Tuning a minibinder against a PRC-barrel protein

The starting design was an 82-residue minibinder with three helices, and the model could not settle on how it sat against its target, a PRC-barrel domain-containing protein from unclassified Candidatus Saccharibacteria. All structures and binding outcomes here were computed, and none was measured.

The target sequence: MLLRSSQLINLPVMSLQTGEEIASSAKLVINPDNMRIVALELGGDKLDEHPSFLRIEDIRELGNIGFIVDSSEEFVGLEDVISLKNIQEKKFQPVDMRVIDEQKHKLGKIYDTIFSTDNFIIEQICVKRPLFQSLGDTELIIHRDQIVDIKEKEIIVRSTAIKSRQKANREVQQKQQIANPFSKPQPSPQPESSTATE

The starting binder: MKELIKEVIKEKMEAFKPFAKKFIGSKDVDLKKLWNLIKEYAKEKVAEELGSDEEIEKEVDKAFDETYDEVYEEVLKKRKKQ

The two are predicted to dock like this:
């Protein structure tokens, strides 16, 4: 299932241990090498440490009530996970990055991304075109297969990326839908918590 | 011994009822998923206290399944008051 990455921000993080909201999602941590959302940077007054992170693999469930975890003991700091520290230090944030084609035509700026709930990989980037250069459409959806290179402040896409923008945009579900059979990569002997028909 | 098991199960179940009720604005399908997730977490915590055993897991399943309708009805009542 595809969701907008902006739907992952400002969600409560709920503890199964206490039944309480113990944090909220503040920012995404995205690995630019594979476009995978690997963690959430957390906010909230109840955190023992700043910054604190929730790794995608430590989420039991992503539902309409937010992220469900066992307890705040699942939260990590940068000192706990070197690979997360290395990714966070790159400060990769695709929103507001410029998008250009191989011929250096400006296509716009990224305003959101679209990821798969199966693997938390960003499949598409949502680009807002300059208003005065629009030919009737102000938004462009570009599949990650069209990305040629990712630089510090810009993403280079194939010159053919424009052809599919309208179809991809209409097919993206913008409403939050909870169909998450495998939000955590934990070994579970009970697949019933990951119903396939929802 | 078996009464102790039931008391531990009830303690865990009662701790999670308020958690489920907070989401009265959610669609009913999500409440059943949430209840099953809480049930599986409760099995893990009961096993940490009392050891892993098939009869203990069956008692947890029974307690949570029997309570689901009660929690669901309390969620519906809370929605009417708002």

Each step mutated the parent sequence, meaning the best binder so far, and was judged against it.

The first step changed Pro18 to Lys in helix 1, and the variant ranked higher. It now had a defined placement, with Lys18 lying against the target's Gly19 and forming a salt bridge with its Glu20. Both the charge pairing and the removal of a helix-disrupting proline may have helped. Lys18 was carried forward.

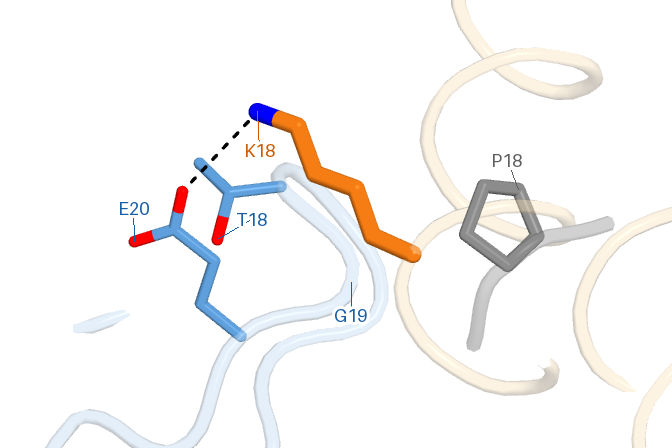
Pro18 to Lys beside target Thr18, Gly19 and Glu20, with the old side chain gray, the new one orange and target residues blue. Throughout, dashed lines are the polar contacts of just the one model drawn; the text counts only contacts that most of the models share.

Leu37 to Glu, in helix 2, ranked far lower. The leucine had rested against the target's Glu61, and the variant could not be placed reliably. Putting one negative charge against another probably compounded the loss of nonpolar surface.

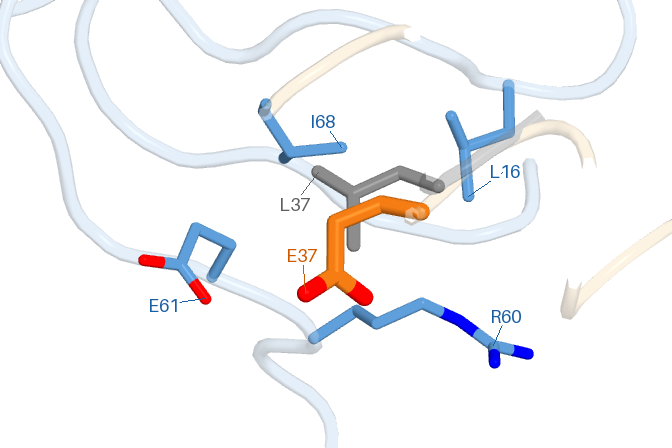
Leu37 to Glu, overlaid on the earlier pose, with target Leu16, Arg60, Glu61 and Ile68.

Next door, Ile38 to Lys was predicted to diminish binding. The isoleucine had only grazed the target's Leu16, yet the placement became uncertain. So light a contact explains little, though isoleucine may have supported the binder's own fold.

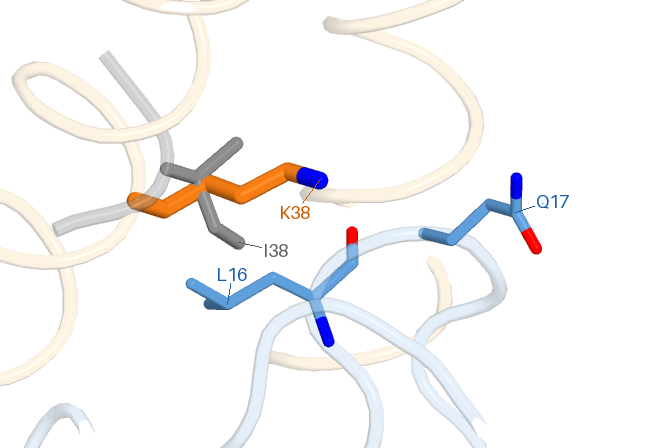
Ile38 to Lys, overlaid on the earlier pose, with target Leu16 and Gln17.

Lys18 to Glu, Ile38 to Leu and Glu44 to Ala together underperformed in silico. No clear binding mode remained. The first mutation put an acid near the target's Glu20, and the third removed a salt bridge from helix 2 to the target's Arg60, but their effects could not be separated.

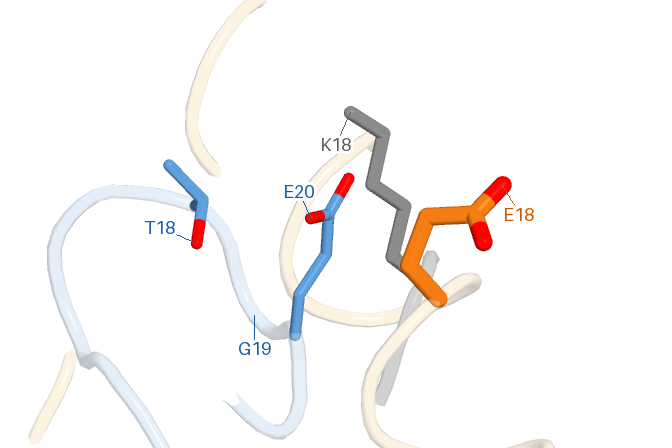
Lys18 to Glu with target Thr18, Gly19 and Glu20.

Changing Phe19 to Asp, in helix 1, made the design far less likely to bind, by the model. The ring had covered the target's Met14, Ser15, Leu16, Gly19 and Ile65, and the variant had no dependable placement. A small charged group presumably suited this largely nonpolar patch poorly.

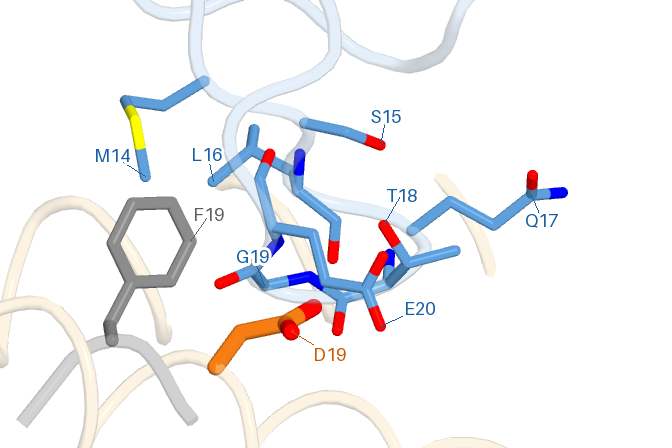
Phe19 to Asp, overlaid on the earlier pose, with target residues Met14 through Glu20.

The next step combined Lys12 to Arg, Leu37 to Tyr and Glu44 to Gly, and it ranked lower. The old residues had brushed the target's Gln17, leaned on its Glu61 and paired with its Arg60, respectively, and the new complex was poorly defined. Added bulk, a lost salt bridge or a glycine loosening helix 2 could each have contributed.

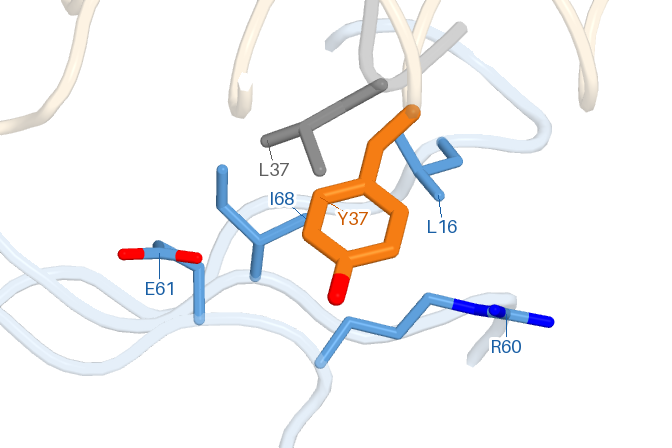
Leu37 to Tyr with target Leu16, Arg60, Glu61 and Ile68.

With Phe23 to Lys, Asp28 to Asn and Lys33 to Arg, the design underperformed in silico. Its position on the target became unclear. Phe23 had lain against the target's Met14 and Ile65, Asp28 had skimmed its Asn64, and Lys33 had paired with its Glu61. Placing a charge on the nonpolar pair seemed the likeliest cost, although it was not isolated.

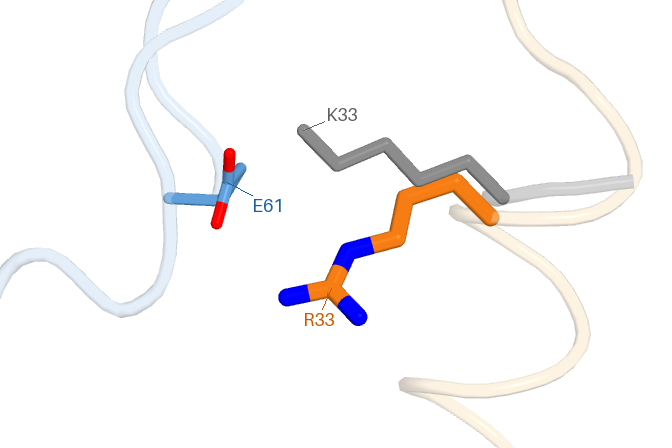
Lys33 to Arg, overlaid on the earlier pose, with target Glu61.

Lys18 to Pro, Phe23 to Tyr and Lys80 to Glu were jointly predicted to diminish binding. Like the starting design, which also had Pro18, this variant found no settled placement. Losing the salt bridge to the target's Glu20 plausibly mattered, but so might the altered ring. Lys80, in helix 3, had made no consistent target contact.

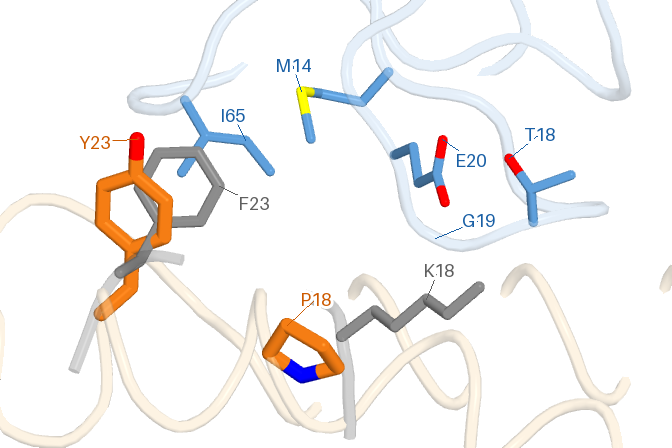
Lys18 to Pro and Phe23 to Tyr, overlaid on the earlier pose, with target Met14, Gly19, Glu20 and Ile65.

On its own, Leu37 to Trp ranked lower. The contact with the target's Glu61 gave way to an uncertain arrangement. Since a large hydrophobic ring also fell short of leucine, the site probably selected for size and shape as well as nonpolar character.

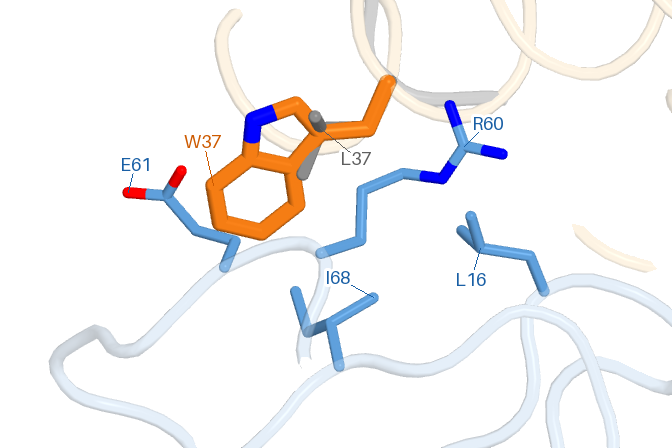
Leu37 to Trp, overlaid on the earlier pose, with target Leu16, Arg60, Glu61 and Ile68.

Lys12 to Gln, in helix 1, outperformed the parent sequence in silico by a wide margin. Where lysine had scarcely reached the target's Gln17, glutamine hydrogen-bonded to that residue's backbone. The binder's Phe19 also gained a backbone-to-backbone hydrogen bond with the target's Gly19 and contact with its Ile68, while leaving its Ser15. The neutral amide may have seated the helix more snugly, and it was kept.

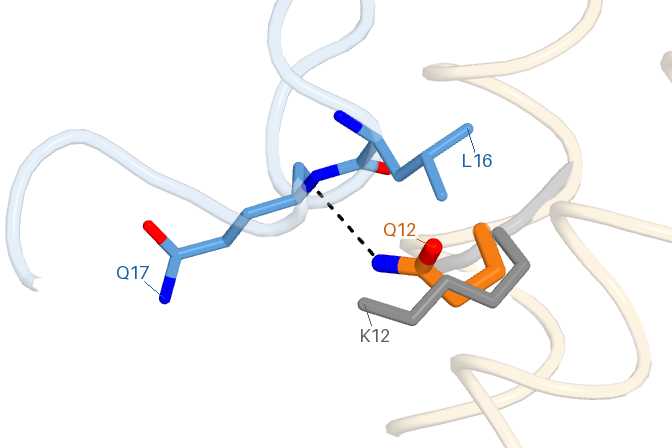
Lys12 to Gln with target Leu16 and Gln17.

Phe19 to Tyr was predicted to diminish binding sharply. The ring stayed on the target's Met14 and Gly19 and picked up its Ser15 and Leu16, but lost its Ile65 and Ile68, along with the backbone hydrogen bond. As with aspartate, a polar group seemed unwelcome here.

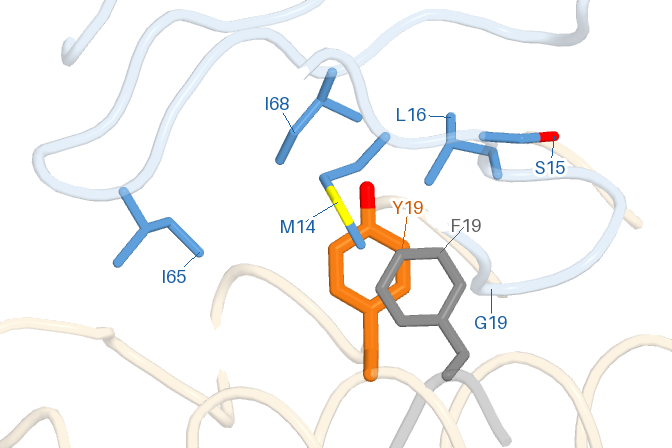
Phe19 to Tyr with target Met14, Ser15, Leu16, Gly19, Ile65 and Ile68.

In helix 2, Leu31 to Phe ranked higher and joined the parent sequence. Neither side chain made a lasting contact with the target, so the interface did not explain the gain.

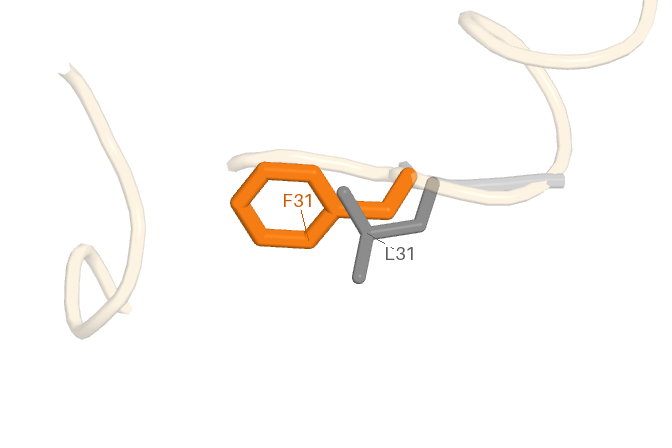
Leu31 to Phe, with no target residue near enough to draw.

Phe23 to Tyr, now tried alone, left the design less likely to bind, by the model. Both rings met the target's Met14 and Ile65, and the binder's Lys18 and Val29 even gained contacts. The hydroxyl may have been costly to hold beside nonpolar side chains, but the contacts themselves did not account for the drop.

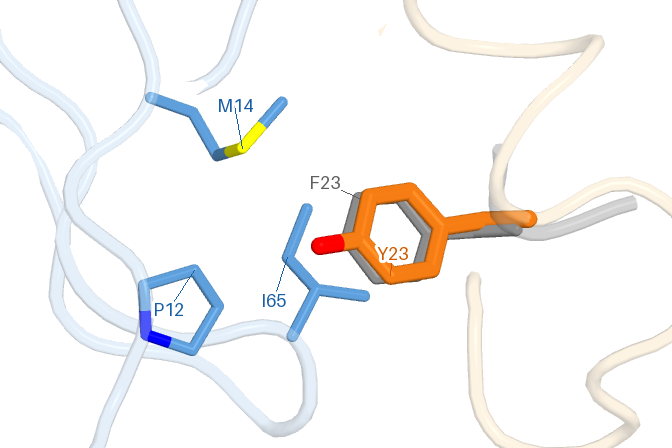
Phe23 to Tyr with target Pro12, Met14 and Ile65.

A step with Phe19 to Ile, Lys33 to Glu and Glu44 to Asp ranked lower. The binder shifted, and Ile19 retained only the target's Gly19. Glu33 lost the salt bridge to the target's Glu61 and grazed its residues Pro181 through Ser183, while the shorter Asp44 hardly reached its Arg60. Any of these losses could have been responsible.

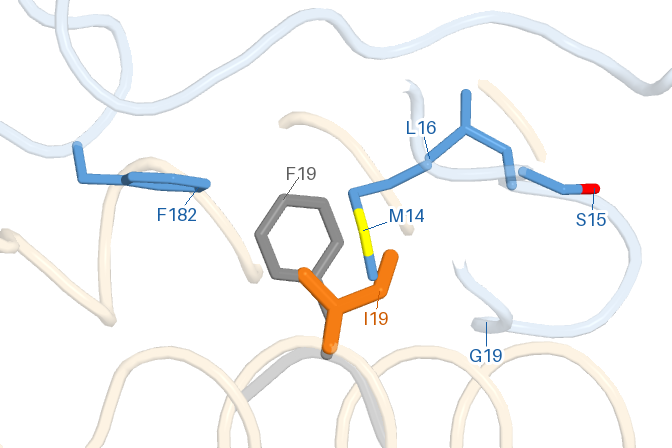
Phe19 to Ile, with the old binder overlaid on the new pose, near target Met14, Leu16, Gly19 and Phe182.

Glu11 to Lys, Leu34 to Ile and Glu70 to Lys, one in each helix, were together predicted to boost binding. Neither new lysine engaged the target consistently, and position 34 traded a faint touch on the target's Leu16 for one on its Ile68. Elsewhere, the binder's Lys27 gained a backbone hydrogen bond to the target's Asn64, while Val29 and Lys33 settled against the target's Ile65 and Glu61, respectively. The benefit may have been indirect, and no single mutation could be credited. All three were kept.

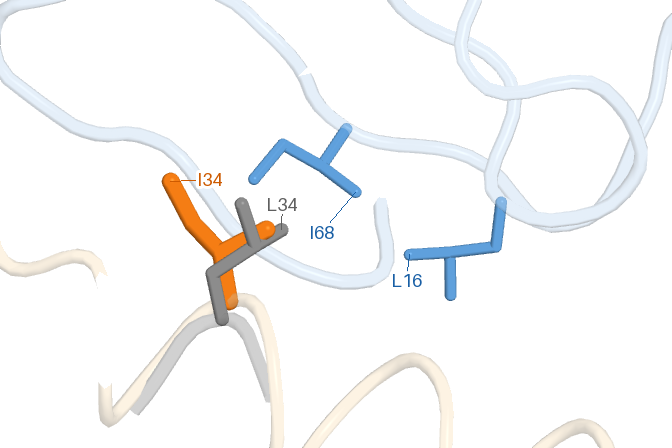
Leu34 to Ile with target Leu16 and Ile68.

Gln12 to Tyr, Ala15 to Phe and Asp28 to Gln together ranked far lower. The model could no longer place the binder reliably. Gln12 had bonded to the backbone of the target's Gln17, Ala15 had nestled against its Thr18, and Asp28 had made a backbone hydrogen bond to its Asn64. Two new rings may have crowded helix 1, though the loop mutation could also have mattered.

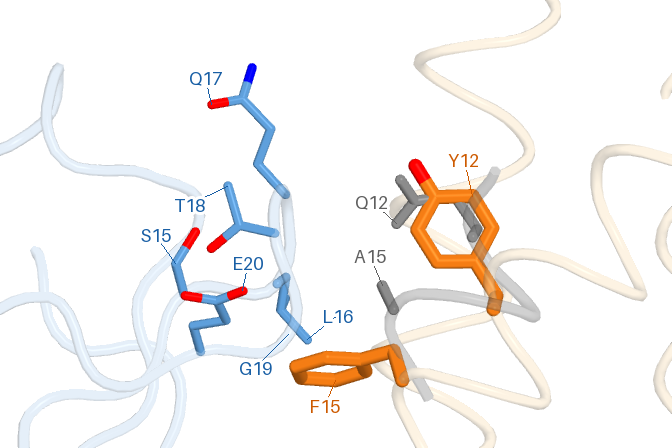
Ala15 to Phe and Gln12 to Tyr with target residues Ser15 through Glu20.

The best design overall carried Glu11 to Lys, Lys12 to Gln, Pro18 to Lys, Leu31 to Phe, Leu34 to Ile and Glu70 to Lys. It ranked far higher than the start, with a confidently predicted interface.

Its sequence: MKELIKEVIKKQMEAFKKFAKKFIGSKDVDFKKIWNLIKEYAKEKVAEELGSDEEIEKEVDKAFDETYDKVYEEVLKKRKKQ

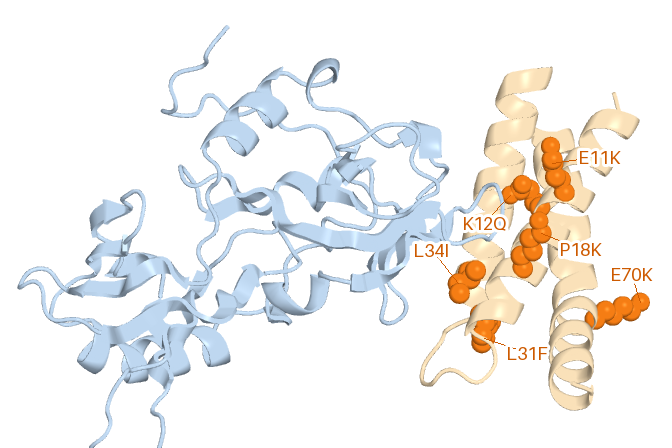
The final complex, with the target pale blue, the binder pale orange and side chains that differ from the start as orange spheres.

For this target, the predictions favored a nonpolar center, with the binder's Phe19 and Phe23 on the target's Met14 and Ile65, and a medium-sized Leu37 among the target's Leu16, Arg60, Glu61 and Ile68. Beside that center, they favored a neutral amide at position 12 for the backbone of the target's Gln17, and a lysine at 18 for its Glu20.

Other modelled contacts were never tested singly. The binder's Lys22, Lys33 and Glu44 paired with the target's Glu21, Glu61 and Arg60, respectively. The small Ala15 fitted against the target's Thr18, Tyr41 hydrogen-bonded to its Gln17, and the loop from Lys27 to Val29 held its Asn64 and Ile65.

The predictions argued against adding even a hydroxyl at binder position 19 or 23, against an acid at 19, against an acid or a bulky ring at 37, and against proline at 18 or lysine at 38. Less directly, the combined mutations cautioned against breaking the charge pairs or placing large rings at 12 and 15.